# Substitutions in an antibody Fv directed at a cellobiose-specific IIB protein

The target is the PTS system cellobiose-specific IIB component from Bacillota.

Target sequence: MKKIVLICVAGMSTSLLVSHMRDAAKADNYECEINAYPIANAPNVIPEADIVLLGPQVKYMANKLKTEYPEKLIEAIDMRVYGMIDGKGALAQARRVMGE

Starting Fv, with its heavy chain (HC) and light chain (LC) each numbered sequentially: VH: QVQLVQSGAEVKKPGASVKVSCKASGYTFTDYSMHWVRQAPGQGLEWIGEFWPLIREINYNEKFKSKATMTVDTSTNTAYMELSSLRSEDTAVYYCASSNIYDLPGKLEYWGQGTLVTVSS VL: DIQMTQSPSSLSASVGDRVTITCSASSSLPLLYWYQQKPGKAPKLLIYDASNLQSGVPSRFSGSGSGTDYTFTISSLQPEDIATYYCQQYYAGHITFGQGTKVEIK

All structures and changes in binding described here are predicted by computation, not measured.

## Step 1: LC Y90M

Set against the starting design, which serves as the first template, the LC Y90M variant is predicted to bind far worse. LC Tyr90, in CDR-L3, rests against target Tyr60, whereas the methionine variant has no reliable pose. A flexible thioether probably cannot stand in for tyrosine here.

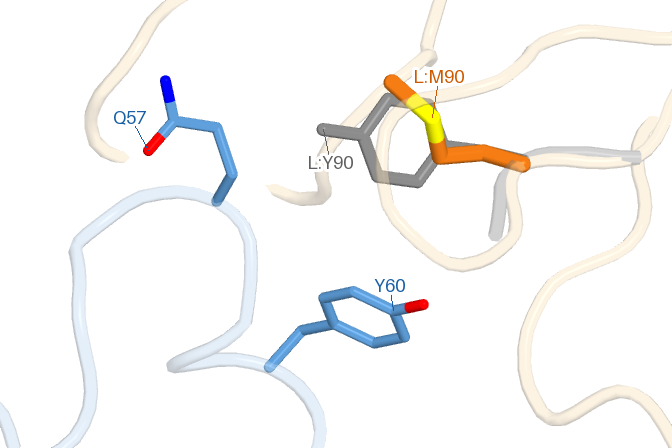
LC Y90M, overlaid on the template's pose, is shown with target Gln57 and Tyr60 (old side chain gray, new one orange, target residues blue). Each close-up shows one of several predicted models, with close polar atoms joined by dashes; the text goes by what most predictions agree on, which may be fewer bonds.

## Step 2: HC I101R

The predicted affinity with HC I101R trails far behind the template's. HC Ile101, in CDR-H3, contacts target Met79; with arginine, the Fv cannot be placed with confidence. A long, charged side chain is plausibly a poor partner for this nonpolar residue.

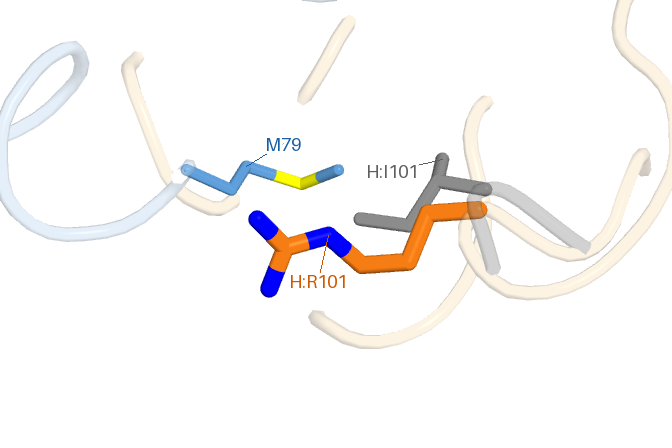
HC I101R, overlaid on the template's pose, is shown with target Met79.

## Step 3: HC I101W

HC I101W is expected to make the Fv bind much worse. The isoleucine contact with target Met79 again gives way to an uncertain pose. Since tryptophan is largely nonpolar, size or shape may be the problem it shares with arginine.

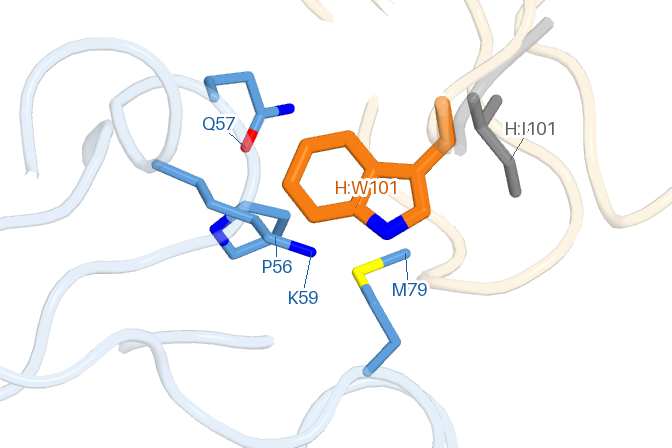
HC I101W is shown with target Pro56, Gln57, Lys59 and Met79.

## Step 4: HC E57I and LC Y90E

The computed outcome for HC E57I with LC Y90E is a large loss in binding. In the template, HC Glu57 of CDR-H2 hydrogen-bonds to target Ser13 and lies against target Tyr82, while LC Tyr90 meets target Tyr60. The variant yields no dependable pose. Removing a hydrogen-bond acceptor or replacing a tyrosine with a charged residue could each be costly, and their effects cannot be separated.

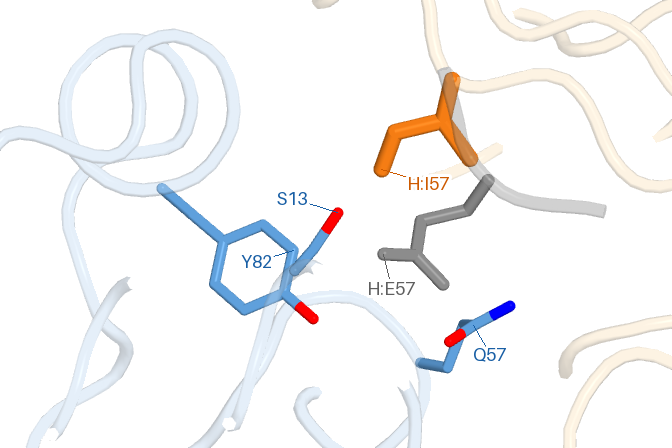
HC E57I is shown with target Ser13, Gln57 and Tyr82.

## Step 5: LC A92S

LC A92S is about neutral for predicted binding. Both alanine and serine at this CDR-L3 position hydrogen-bond to target Tyr60 through their backbone, which probably explains why one small side chain can replace the other. With no clear gain, the template keeps alanine.

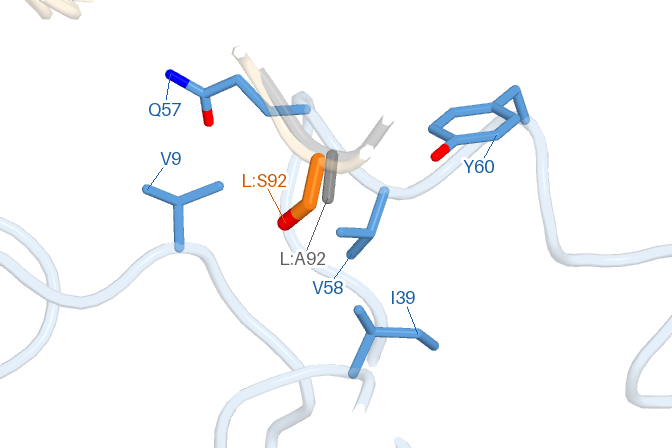
LC A92S is shown with target Val9, Ile39, Gln57, Val58 and Tyr60.

## Step 6: LC Y90V

Carrying LC Y90V, the Fv is severely impaired in modelled binding. No trustworthy pose emerges, and the short, branched valine seems unlikely to reach target Tyr60 as tyrosine does. The starting design remains the template.

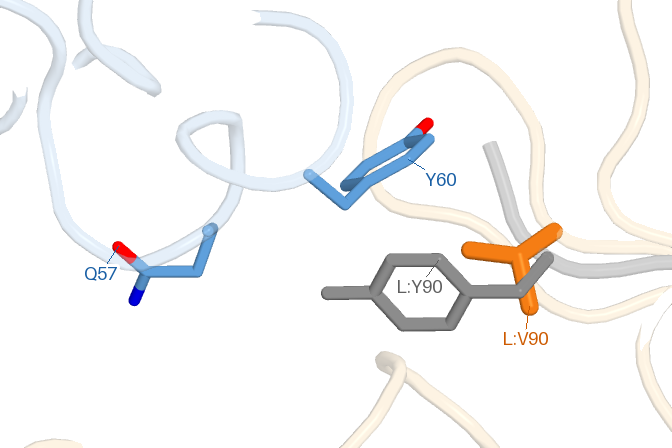
LC Y90V, overlaid on the template's pose, is shown with target Gln57 and Tyr60.

## Step 7: HC Y102W and LC L29W

Set against the template, the variant with HC Y102W and LC L29W is superior in predicted binding. HC Trp102, in CDR-H3, keeps the tyrosine's contact with target Met79. In CDR-L1, LC Leu29 touches target Met61 and Lys64, and tryptophan extends this to Ile39, Leu65 and Glu68. Its broad indole ring appears to cover more of this helical surface.

Elsewhere, LC Tyr90 gains a hydrogen bond to the backbone of target Gln57, and HC Ile101 loses contact with target Met79. This step cannot apportion the gain between the substitutions, and both enter the template.

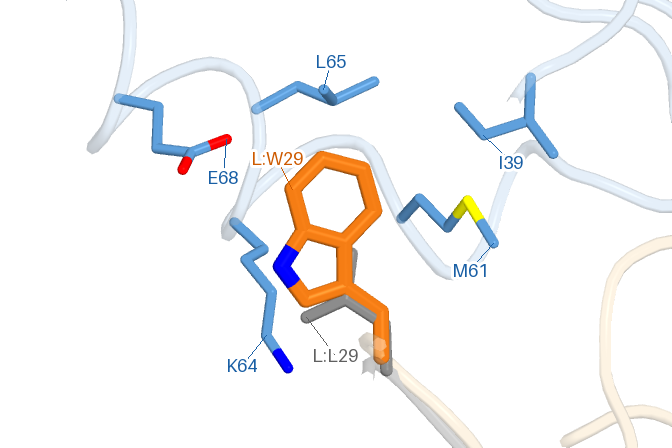
LC L29W is shown with target Ile39, Met61, Lys64, Leu65 and Glu68.

## Step 8: HC P105V and LC L31W

The predicted affinity conferred by HC P105V with LC L31W falls far below the template's. HC Pro105 of CDR-H3 and LC Leu31 of CDR-L1 both sit against target Tyr60, but the variant has no well-defined pose. Losing proline may alter the loop, or tryptophan may crowd the site. Neither is retained.

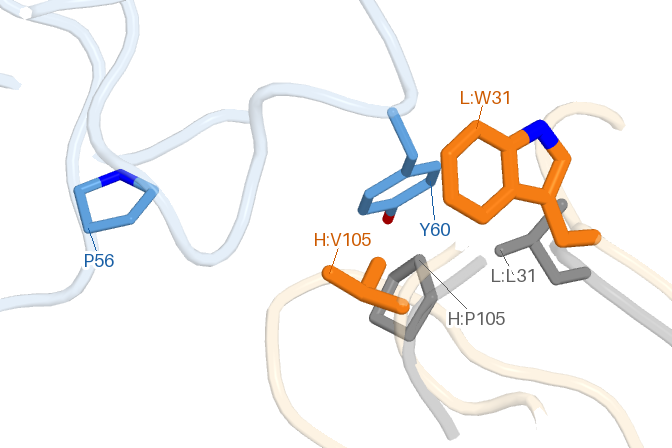
LC L31W and HC P105V are shown with target Pro56 and Tyr60.

## Step 9: HC L108M

HC L108M is predicted to make the Fv bind better. Neither residue at this CDR-H3 position touches the target consistently. However, HC Ile101 regains target Met79, and HC Glu57 adds packing against target Ser13 and a hydrogen bond to its backbone. The effect is presumably indirect, with the flexible methionine perhaps letting the loop settle differently. It joins the template.

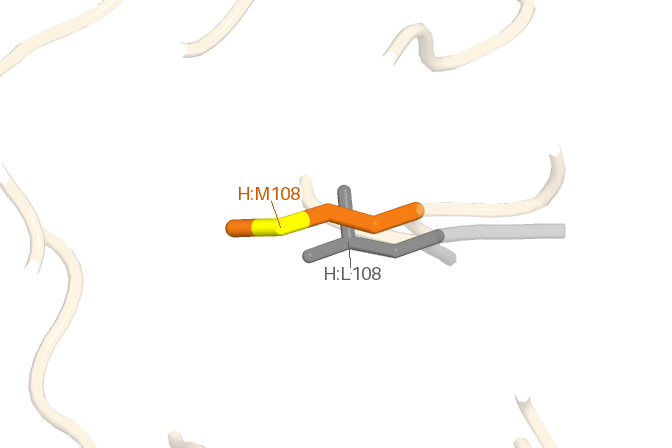
HC L108M is shown with no target residue near enough to draw.

## Step 10: LC G93K

Relative to the template, the computed binding outcome for LC G93K is a large loss. LC Gly93, in CDR-L3, only grazes target Val9 and Gln57, and the lysine variant cannot be positioned reliably. There may be no room for a long, charged side chain, or the loop may need glycine's backbone freedom.

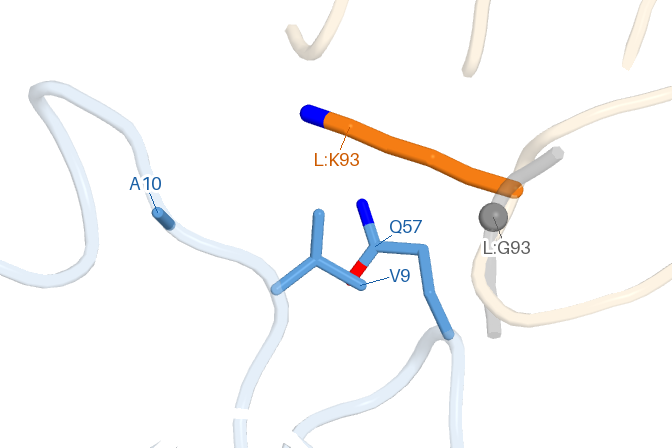
LC G93K is shown with target Val9, Ala10 and Gln57.

## Step 11: LC Y90F

LC Y90F is strongly unfavorable for predicted binding. Phenylalanine still meets target Tyr60, but the hydrogen bond to the backbone of target Gln57 disappears. HC Glu57 also loses its newly added contacts with target Ser13. Because only a hydroxyl is removed, the result suggests that a ring alone is insufficient here.

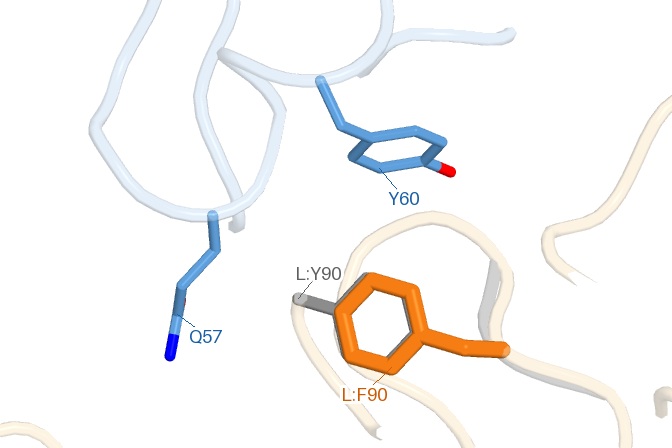
LC Y90F is shown with target Gln57 and Tyr60.

## Step 12: LC Y91P

Carrying LC Y91P, the Fv is greatly impaired in modelled binding. LC Tyr91, in CDR-L3, lies against target Ile39 and Met61, whereas proline merely brushes target Tyr60. LC Trp29 also loses target Lys64, and LC Tyr90 loses its bond to target Gln57.

New contacts do form: LC Pro30 meets target Tyr60 and Met61, and the LC Tyr90 backbone bonds to target Tyr60. They apparently cannot offset the missing ring and the disturbed neighbors.

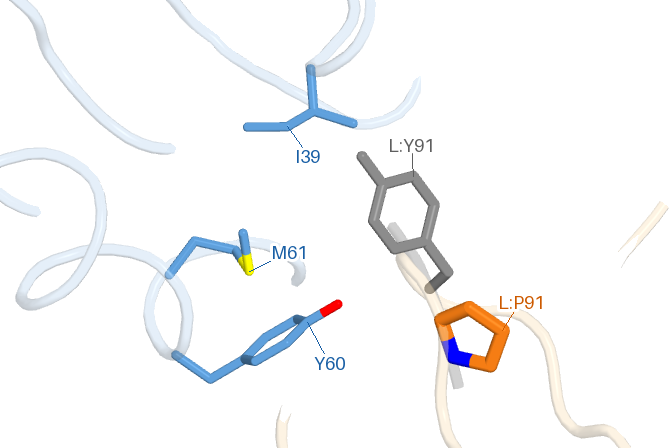
LC Y91P is shown with target Ile39, Tyr60 and Met61.

## Step 13: LC P30I

Compared with the template, the LC P30I variant has superior predicted binding. Proline at this CDR-L1 position makes no lasting target contact, and isoleucine only skims target Tyr60. The neighboring LC Trp29, however, gains a backbone hydrogen bond to that tyrosine, perhaps because removing proline frees the loop.

HC Glu57 loses the same target Ser13 contacts as in step 11, which suggests that they are dispensable. LC P30I enters the template.

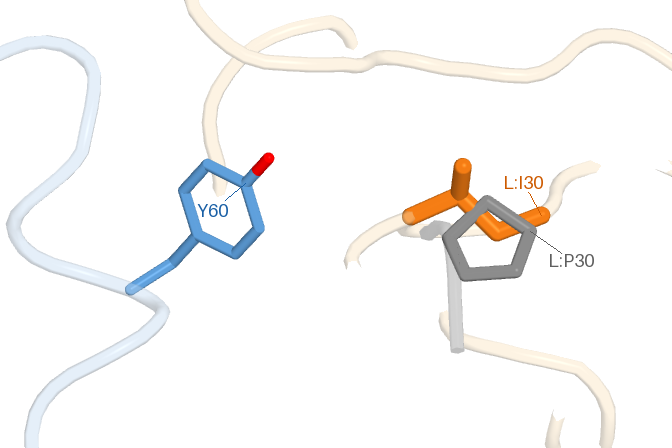
LC P30I is shown with target Tyr60.

## Step 14: LC I30T and LC L31Y

The expected affinity with LC I30T and LC L31Y trails the template's by a wide margin. LC Thr30 trades a glancing contact with target Tyr60 for a backbone hydrogen bond to target Lys64, while LC Tyr31 meets target Tyr60 as leucine does. These contacts do not explain the loss. As in step 8, a larger residue at LC position 31 is suspect but is not tested alone.

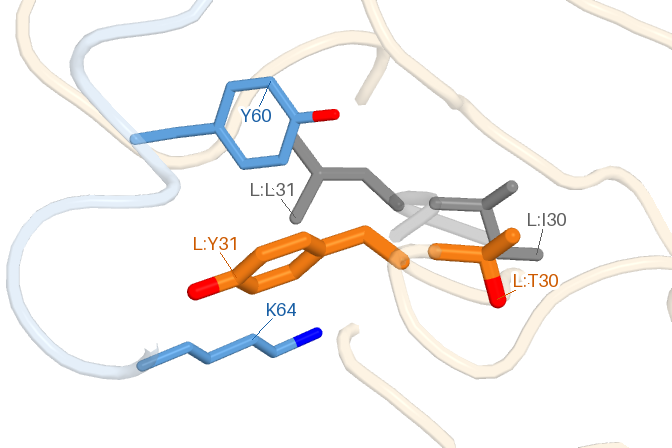
LC L31Y and LC I30T are shown with target Tyr60 and Lys64.

## Step 15: LC W29L

LC W29L is predicted to make the Fv bind worse. Leucine keeps target Ile39, Met61 and Lys64 and the backbone bond to target Tyr60, but no longer reaches target Leu65. A new contact between LC Tyr91 and target Met61 does not appear to compensate. This reversal isolates one substitution from step 7 and supports a contribution from tryptophan's greater reach.

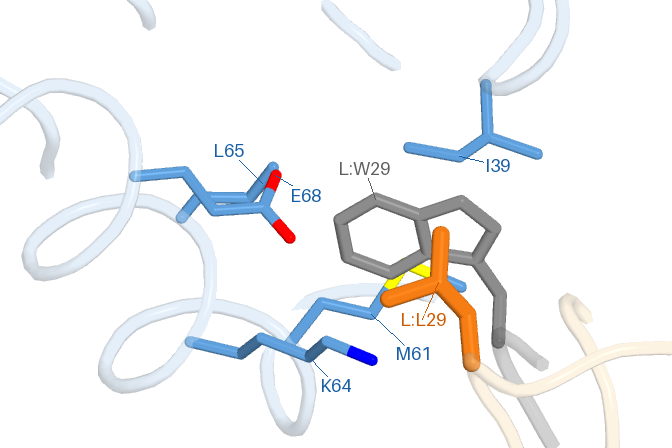
LC W29L is shown with target Ile39, Met61, Lys64, Leu65 and Glu68.

## Step 16: LC A92K

The computed binding outcome for LC A92K is a large loss. Its backbone bond to target Tyr60 survives, but LC Tyr90 loses its bond to target Gln57, and LC Tyr91 shifts from target Ile39 to Met61. Given that serine is tolerated, lysine's bulk or charge probably unsettles CDR-L3.

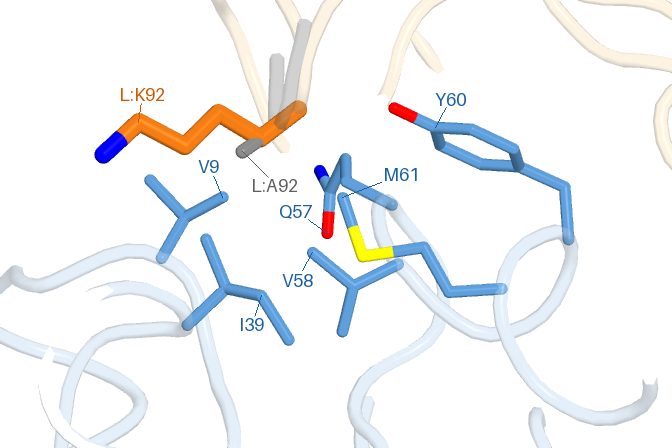
LC A92K is shown with target Val9, Ile39, Gln57, Val58, Tyr60 and Met61.

## The design with HC Y102W, HC L108M, LC L29W and LC P30I

The template from step 13 is the best design overall, with predicted binding far better than that of the starting Fv and a confidently modelled interface.

Final sequence: VH: QVQLVQSGAEVKKPGASVKVSCKASGYTFTDYSMHWVRQAPGQGLEWIGEFWPLIREINYNEKFKSKATMTVDTSTNTAYMELSSLRSEDTAVYYCASSNIWDLPGKMEYWGQGTLVTVSS VL: DIQMTQSPSSLSASVGDRVTITCSASSSWILLYWYQQKPGKAPKLLIYDASNLQSGVPSRFSGSGSGTDYTFTISSLQPEDIATYYCQQYYAGHITFGQGTKVEIK

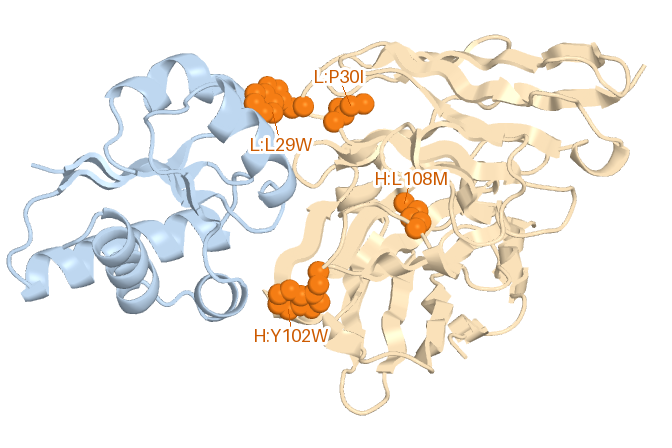
The final complex is shown with the target pale blue, the Fv pale orange and the substituted side chains as orange spheres.

## What the predictions favor

The predictions favor a binder that surrounds target Tyr60, with packing from HC Pro105, LC Leu31 and LC Tyr90 and backbone hydrogen bonds from LC Trp29 and Ala92. Tyrosine outperforms every replacement tried at LC position 90, probably because it offers both a ring and a hydroxyl for the backbone of target Gln57.

Large aromatic side chains suit the nearby helical surface: LC Trp29 spans target Ile39, Met61, Lys64 and Leu65, and LC Tyr91 also covers target Ile39. Target Met79 is met by the largely nonpolar HC Trp52, Ile55, Ile101 and Trp102. Polar side chains add hydrogen bonds, from HC Glu57 to target Ser13 and from LC Ser28 to target Lys64. HC Met108 and LC Ile30 are favored too, apparently through loop shape.

The substitutions to avoid are arginine or tryptophan at HC position 101, proline at LC position 91, and lysine at LC positions 92 and 93, where small residues are preferred. Enlarging LC Leu31 or replacing HC Pro105 also looks risky, although that evidence comes only from paired substitutions.